A phenylalanine on a helix, with an arginine and two acidic residues nearby, was the landmark of this site on the DUF1492 domain-containing protein from Lachnoanaerobaculum. The binder was a 94-residue minibinder, and each mutant was compared with the parent, meaning the best design up to that point. Every structure and every verdict on binding here came from computation, and none from experiment.

Target sequence: MTAKEYLRQLKTLDCLIKAKELEKERLISLAEKVSVSLSEKVQGGSGGGAENAIVDSVDLEKEITADIKKLVELLEEARGFINKLDNERYKAVLSMRYISDMTFETIADTMHYSLGTIHNLHARGLKEFDKVFSEKK

Starting binder sequence: GYDLEALAAAALRRARELRRTGASEPEIEETREGLSYFFDGVEFEFDGRTIQADALSIIESEDQVTVYIFDASQPERIDPIRIVAPPEYADLLR

This is the structural model for those sequences.
């Protein structure tokens, strides 16, 4: 696994968690909609669709919790690697990008550099990160 | 020296090639300056030479395309080669 692939998995896992949260919200919403409809039409009728959606949402919530724990572990590990870099600008850019999940534009605004300069610091920082990452792996 | 628009065109064609082959996937972000494409570690041919760039940044807007090239042979410089090209140069990226 390359250093770039390692750092990108943080963003991929974060996106996956967000996607599962949206799916969970949709399942809960659908269950509420079915329950209201059934109450209006048939009292005591089967609520199997709503019950299935609620069960699915609980299972999905367990998956989300597990993924969050994994993300926290990866962030702690990545922070450890970033902190071993010698260059403070590389540390700042990589930390803001991968630990704080900031856009390059926001990083540029925060550090008072141009977007292009942030892209350069990021690319050079990744090269130094790769040296640290390869030594530990 | 350089014909800067020709250099920008070479960089844009290389960026297109990297995207189409999947050899390097750019990080793409909307910014207030336009749609930003970021490539790290890019090598391309220009005027019979191989250009080694630590980073290649492209910002596409309605009015212009800006290309930033960070020459790997000058590691102490943080200033890019900055080229502003007409907006139709964005077609080279497609």
């Amino acid at each position: 696994m390359t250093a770039k692939e390692y750092l990108r998995q943080l963003k991929t896992l974060d996106c996956l968690i967000k996607a599962k949260e949206l799916e969970k919200e949709r399942l809960i919403s659908l269950a509420e909609k079915v329950s209201v409809s059934l109450s209006e039409k048939v009292q005591g009728g089967s609520g199997g669709g709503a019950e299935n959606a609620i069960v699915d949402s609980v299972d999905l919530e367990k998956e989300i919790t597990a993924d969050i724990k994994k993300l926290v572990e990866l962030l702690e590990e990545a922070r450890g690697f970033i902190n071993k870099l010698d260059n403070e600008r590389y540390k700042a850019v990589l930390s803001m990008r991968y630990i704080s999940d900031m856009t390059f534009e926001t990083i540029a605004d925060t550090m008072h550099y141009s977007l292009g300069t942030i892209h350069n610091l990021h690319a050079r920082g990744l090269k130094e990160f790769d040296k640290v990452f390869s030594e530990k792996k | 020296g350089y014909d800067l628009e020709a250099l920008a065109a070479a960089a844009l064609r290389r960026a297109r090639e990297l995207r189409r082959t999947g050899a390097s996937e750019p990080e793409i972000e909307e910014t207030r300056e336009g749609l930003s494409y970021f490539f790290d570690g890019v090598e391309f041919e220009f005027d019979g030479r191989t250009i080694q760039a630590d980073a290649l940044s492209i910002i596409e807007s309605e009015d212009q395309v800006t290309v930033y090239i960070f020459d790997a042979s000058q590691p102490e410089r943080i200033d890019p080669i900055r080229i502003v090209a007409p907006p139709e140069y964005a077609d080279l990226l497609r």

In the starting model, the binder's first strand lay against that phenylalanine, Phe104, with binder Glu27 and Glu29 both paired with target Arg97. Just beyond the strand, binder Arg32 met target Glu105 and Asp109. Other strands and a loop covered the target helix running from Leu115 to Lys127.

With D54N, the binder was expected to bind about as tightly as the parent. Asp54, on the binder's fourth strand, had rested against target Arg124 and formed salt bridges with it and Lys127. The neutral asparagine kept only a hydrogen bond to Lys127, which suggested that those charge pairs added little. The change was not kept.

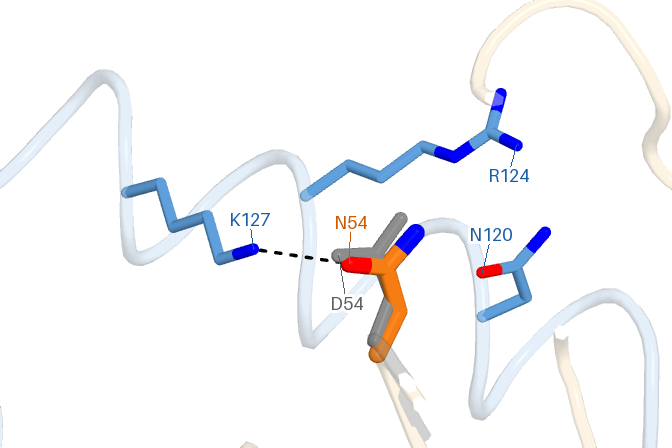
D54N beside target Asn120, Arg124 and Lys127, with the old side chain in gray, the new one in orange and target residues in blue. Throughout, dashed lines are the polar contacts of just the one model drawn; only those that persist from model to model count as bonds in the text.

As for F38I with A55V, predicted binding ended up about where it had been. On the binder's second strand, Phe38 had touched target Phe104, His119, His122 and Ala123, while isoleucine reached only Phe104 and His119. On the fourth strand, valine settled against His119, which alanine had only grazed. The changes may each have been neutral or may have offset one another, and neither was carried forward.

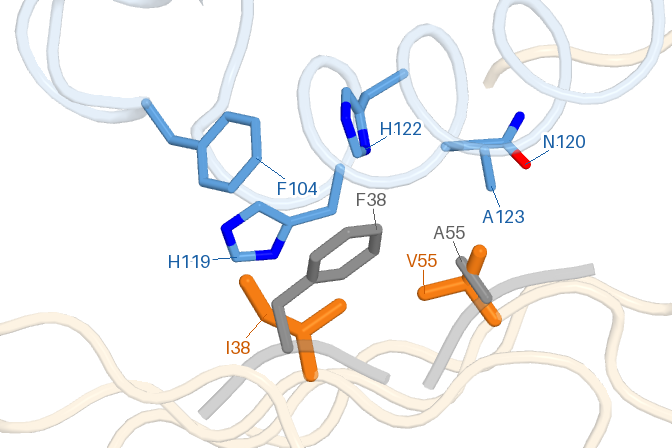
F38I and A55V with target Phe104, His119, Asn120, His122 and Ala123.

The R32E mutant was predicted to engage the target less strongly than the parent and was dropped. Binder Arg32 had formed salt bridges with target Glu105 and Asp109, along with a backbone hydrogen bond to Glu105. The mutant could not be placed reliably, but putting a carboxylate beside two others probably turned attraction into repulsion.

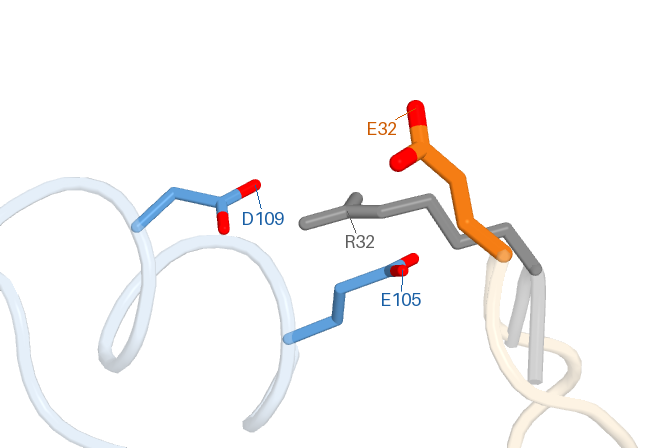
R32E with target Glu105 and Asp109.

The pair E27M and S36V gave a binder computed as likely looser than the parent. Methionine could not reproduce the salt bridge from binder Glu27 to target Arg97, and valine replaced a second-strand serine that had only brushed target Leu115 and His119. With no dependable model of the complex, the loss could not be assigned to either change, and both were discarded.

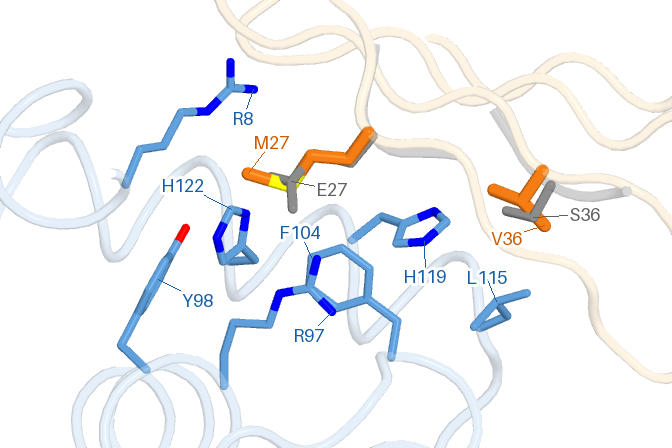
E27M and S36V with target Arg97, Phe104, Leu115 and His119 among the surrounding residues.

Under R77Q and I78Y, modelled binding was essentially unaffected. Position 77, in a binder loop, hydrogen-bonded to target Arg124 through its backbone, so glutamine could serve as arginine had. Tyrosine at 78 stayed on the fringe of target Asn120 and Arg124, much like the isoleucine, and its ring found no firm contact. The parent stood.

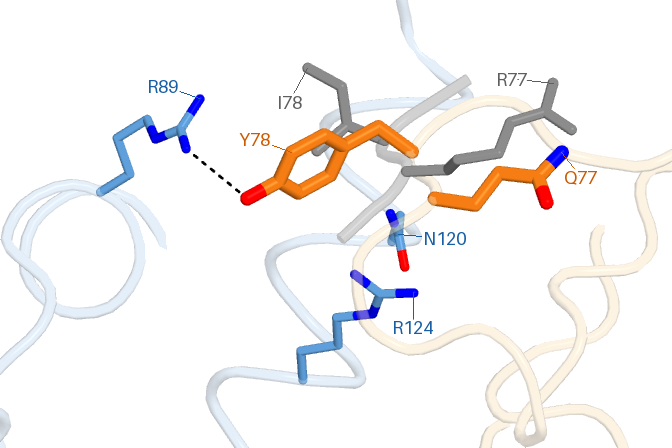
R77Q and I78Y with target Arg89, Asn120 and Arg124.

With E25K, the binder was expected to hold on about as tightly as before. Glu25, in a binder loop, had made only glancing contact with target Arg8, and lysine found no lasting partner. This position seemed too peripheral for even a charge reversal to matter, and the glutamate stayed.

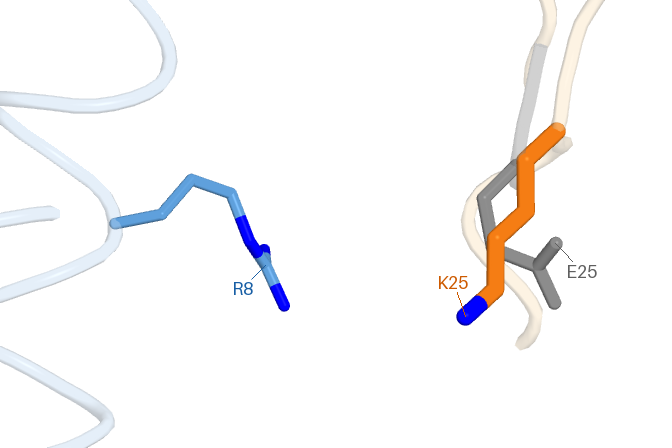
E25K with target Arg8.

As for E27Q, the binder came out roughly level with the parent in predicted binding. Glutamine still lay against target Phe104 and replaced the salt bridge to Arg97 with hydrogen bonds to Arg97 and Tyr98, while some packing shifted elsewhere. A polar side chain of the same shape could apparently stand in for the charge here. The change was not adopted.

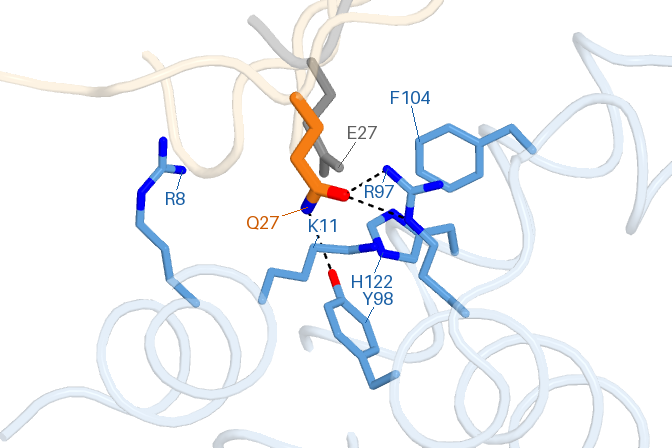
E27Q with target Arg8, Lys11, Arg97, Tyr98, Phe104 and His122.

The E29Q mutant engaged the target less strongly than the parent in the predictions. Binder Glu29 had paired with target Arg97, fitted against Thr103 and Phe104, and hydrogen-bonded to the Phe104 backbone. Glutamine lost both polar links and merely skimmed Thr103, Phe104 and Glu105. The same swap had been tolerated at 27, so the carboxylate appeared to matter more at 29, where it was retained.

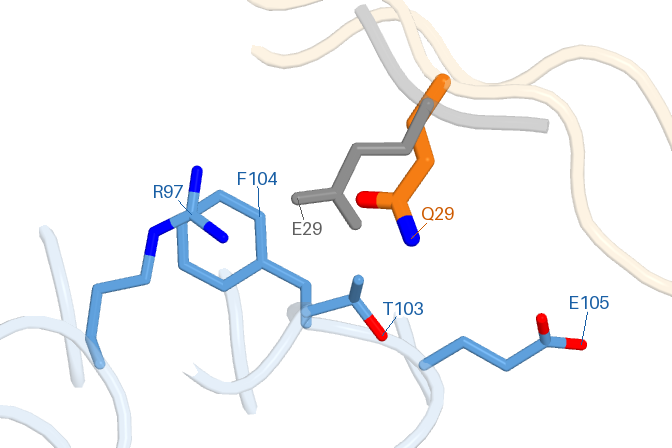
E29Q with target Arg97, Thr103, Phe104 and Glu105.

For E27L with R32L, the prediction was a binder far looser than the parent, with no trustworthy placement on the target. The leucines removed the charges that had paired binder Glu27 with target Arg97, and binder Arg32 with target Glu105 and Asp109. Hydrocarbon was probably a poor match for these charged partners, though this mutant alone could not apportion the loss. Both changes were rejected.

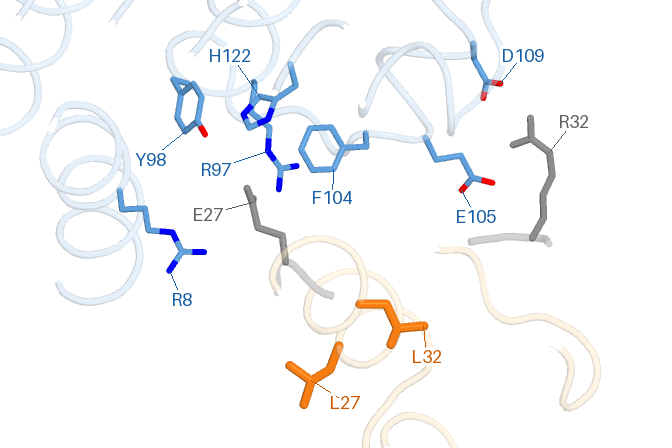
E27L and R32L laid onto the parent's pose, near target Arg97, Phe104, Glu105 and Asp109.

Under D54Q, computed binding stayed about the same, and the parent was retained. The longer, neutral side chain gave up the salt bridges to target Arg124 and Lys127 and hydrogen-bonded to Asn120 instead. Together with D54N, this implied that binder position 54 did not need a negative charge.

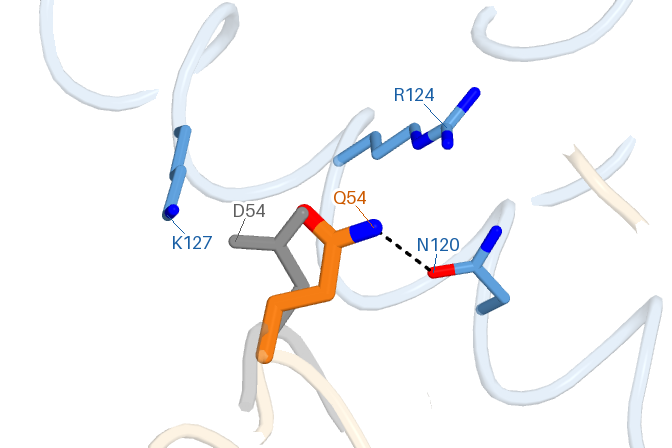
D54Q with target Asn120, Arg124 and Lys127.

With T31M, the binder was expected to bind far less tightly. Thr31 had sat against target Glu105, on the binder's first strand between Glu29 and Arg32. A long methionine may have crowded this closely fitted stretch, or lacked threonine's preference for a strand, but no reliable bound structure emerged to settle the cause. Threonine stayed.

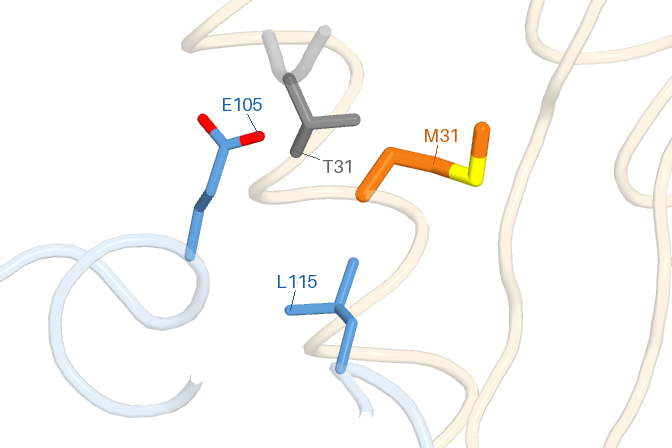
T31M laid onto the parent's pose, with target Glu105 and Leu115.

As for R32L alone, the binder ended up with far worse predicted binding and no well-defined position on the target. Leucine could not form the arginine's salt bridges to target Glu105 and Asp109, and the change caused a large loss even without E27L. Since both an acidic and a nonpolar replacement had fared badly, the positive charge was the likely requirement, and binder Arg32 was kept.

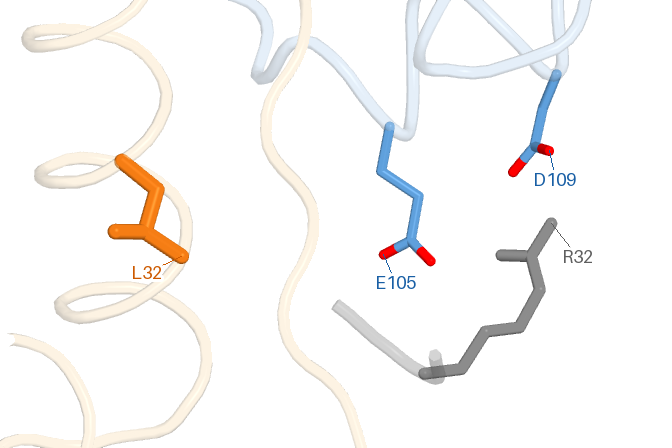
R32L laid onto the parent's pose, with target Glu105 and Asp109.

The E29S mutant was modelled as engaging the target less strongly than the parent and was set aside. Its bound arrangement was uncertain. Serine, though polar, is short and uncharged, and presumably could not link target Arg97 and the Phe104 backbone as the glutamate had.

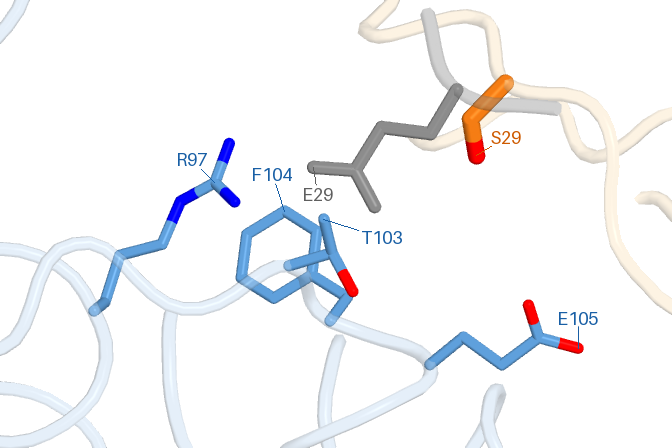
E29S with target Arg97, Thr103, Phe104 and Glu105.

E29F yielded a binder predicted to be looser than the parent, and it was not kept. An aromatic ring could in principle pack against target Phe104, but it offered none of the glutamate's polar bonds, and no convincing complex was found. An amide, a small alcohol and a ring had all fallen short at binder position 29, pointing to the carboxylate itself.

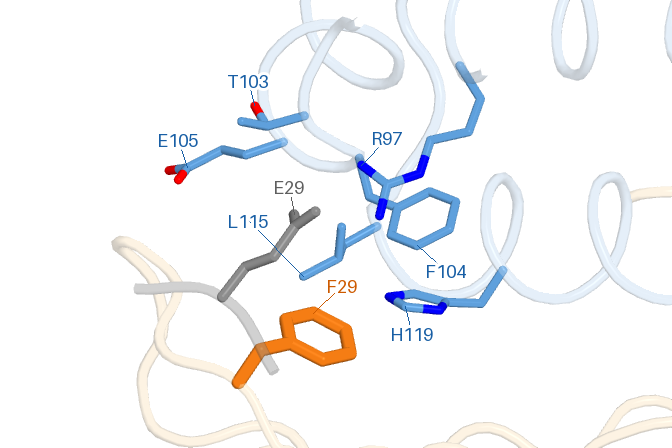
E29F with target Arg97, Thr103, Phe104, Glu105, Leu115 and His119.

Under G1Q and F38A, predicted binding was far better, and this mutant became the parent. Binder residue 1 made no sustained target contact in either form. Alanine at 38 kept only target His119 among the phenylalanine's partners, while binder Thr31 gained contact with target Leu115, and binder Ala55 with target Asn120. Removing the ring may have let the strands seat more closely, in a way the still bulky isoleucine had not. That reading remained tentative, since neither change was tested alone and the new contacts hardly explained so large a gain.

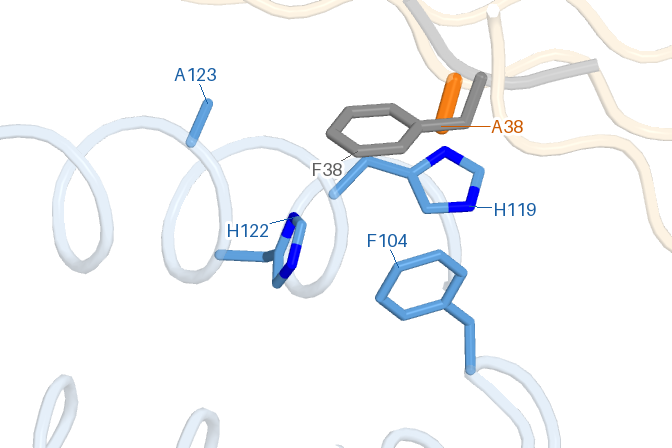
F38A with target Phe104, His119, His122 and Ala123.

With F70S, the binder was expected to bind more tightly than its new parent, and the change was carried forward. Phe70, on the binder's fifth strand, had lain across target Gly116, Thr117 and Asn120. Serine stayed against Asn120 and added a hydrogen bond to it. Binder Ile78 also gained packing with target Arg89 and Leu121 and a backbone hydrogen bond to Asn120. The small hydroxyl side chain probably both suited the target's amide and made room for the neighbouring loop.

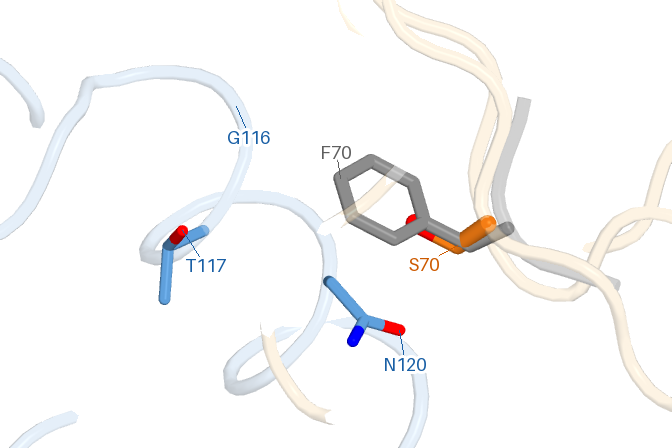
F70S with target Gly116, Thr117 and Asn120.

The best design carried G1Q, F38A and F70S. It was predicted to bind far better than the starting binder, and its interface was modelled with confidence.

Final binder sequence: QYDLEALAAAALRRARELRRTGASEPEIEETREGLSYAFDGVEFEFDGRTIQADALSIIESEDQVTVYISDASQPERIDPIRIVAPPEYADLLR

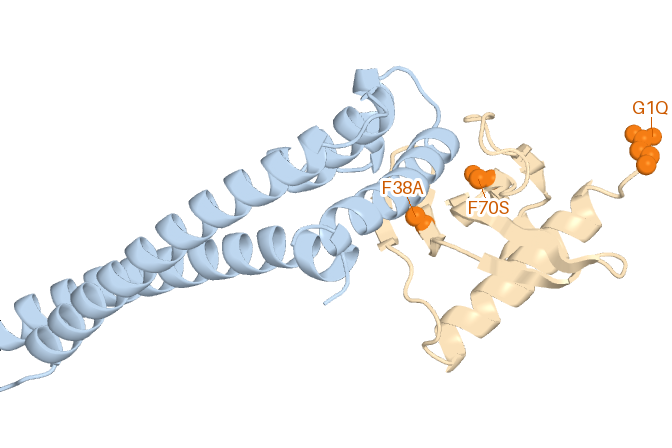
The whole final complex, with the target in pale blue, the binder in pale orange and the side chains changed by G1Q, F38A and F70S as orange spheres.

Overall, the predictions favored a closely matched charged edge around target Phe104. This meant a glutamate at binder position 29 for target Arg97 and the Phe104 backbone, a compact threonine at 31, and an arginine at 32 for target Glu105 and Asp109. Every replacement tried at those positions weakened predicted binding. Binder position 27 accepted glutamate or glutamine, 54 accepted neutral amides, and 25, 77 and 78 tolerated the changes tried on the starting design.

Against the target helix bearing His119 and Asn120, the predictions favored small binder side chains: serine at 70 and, with the caveat that it arrived alongside G1Q, alanine at 38. They argued against bulky aromatics at those two positions, methionine at 31, and any loss of charge at 29 or 32.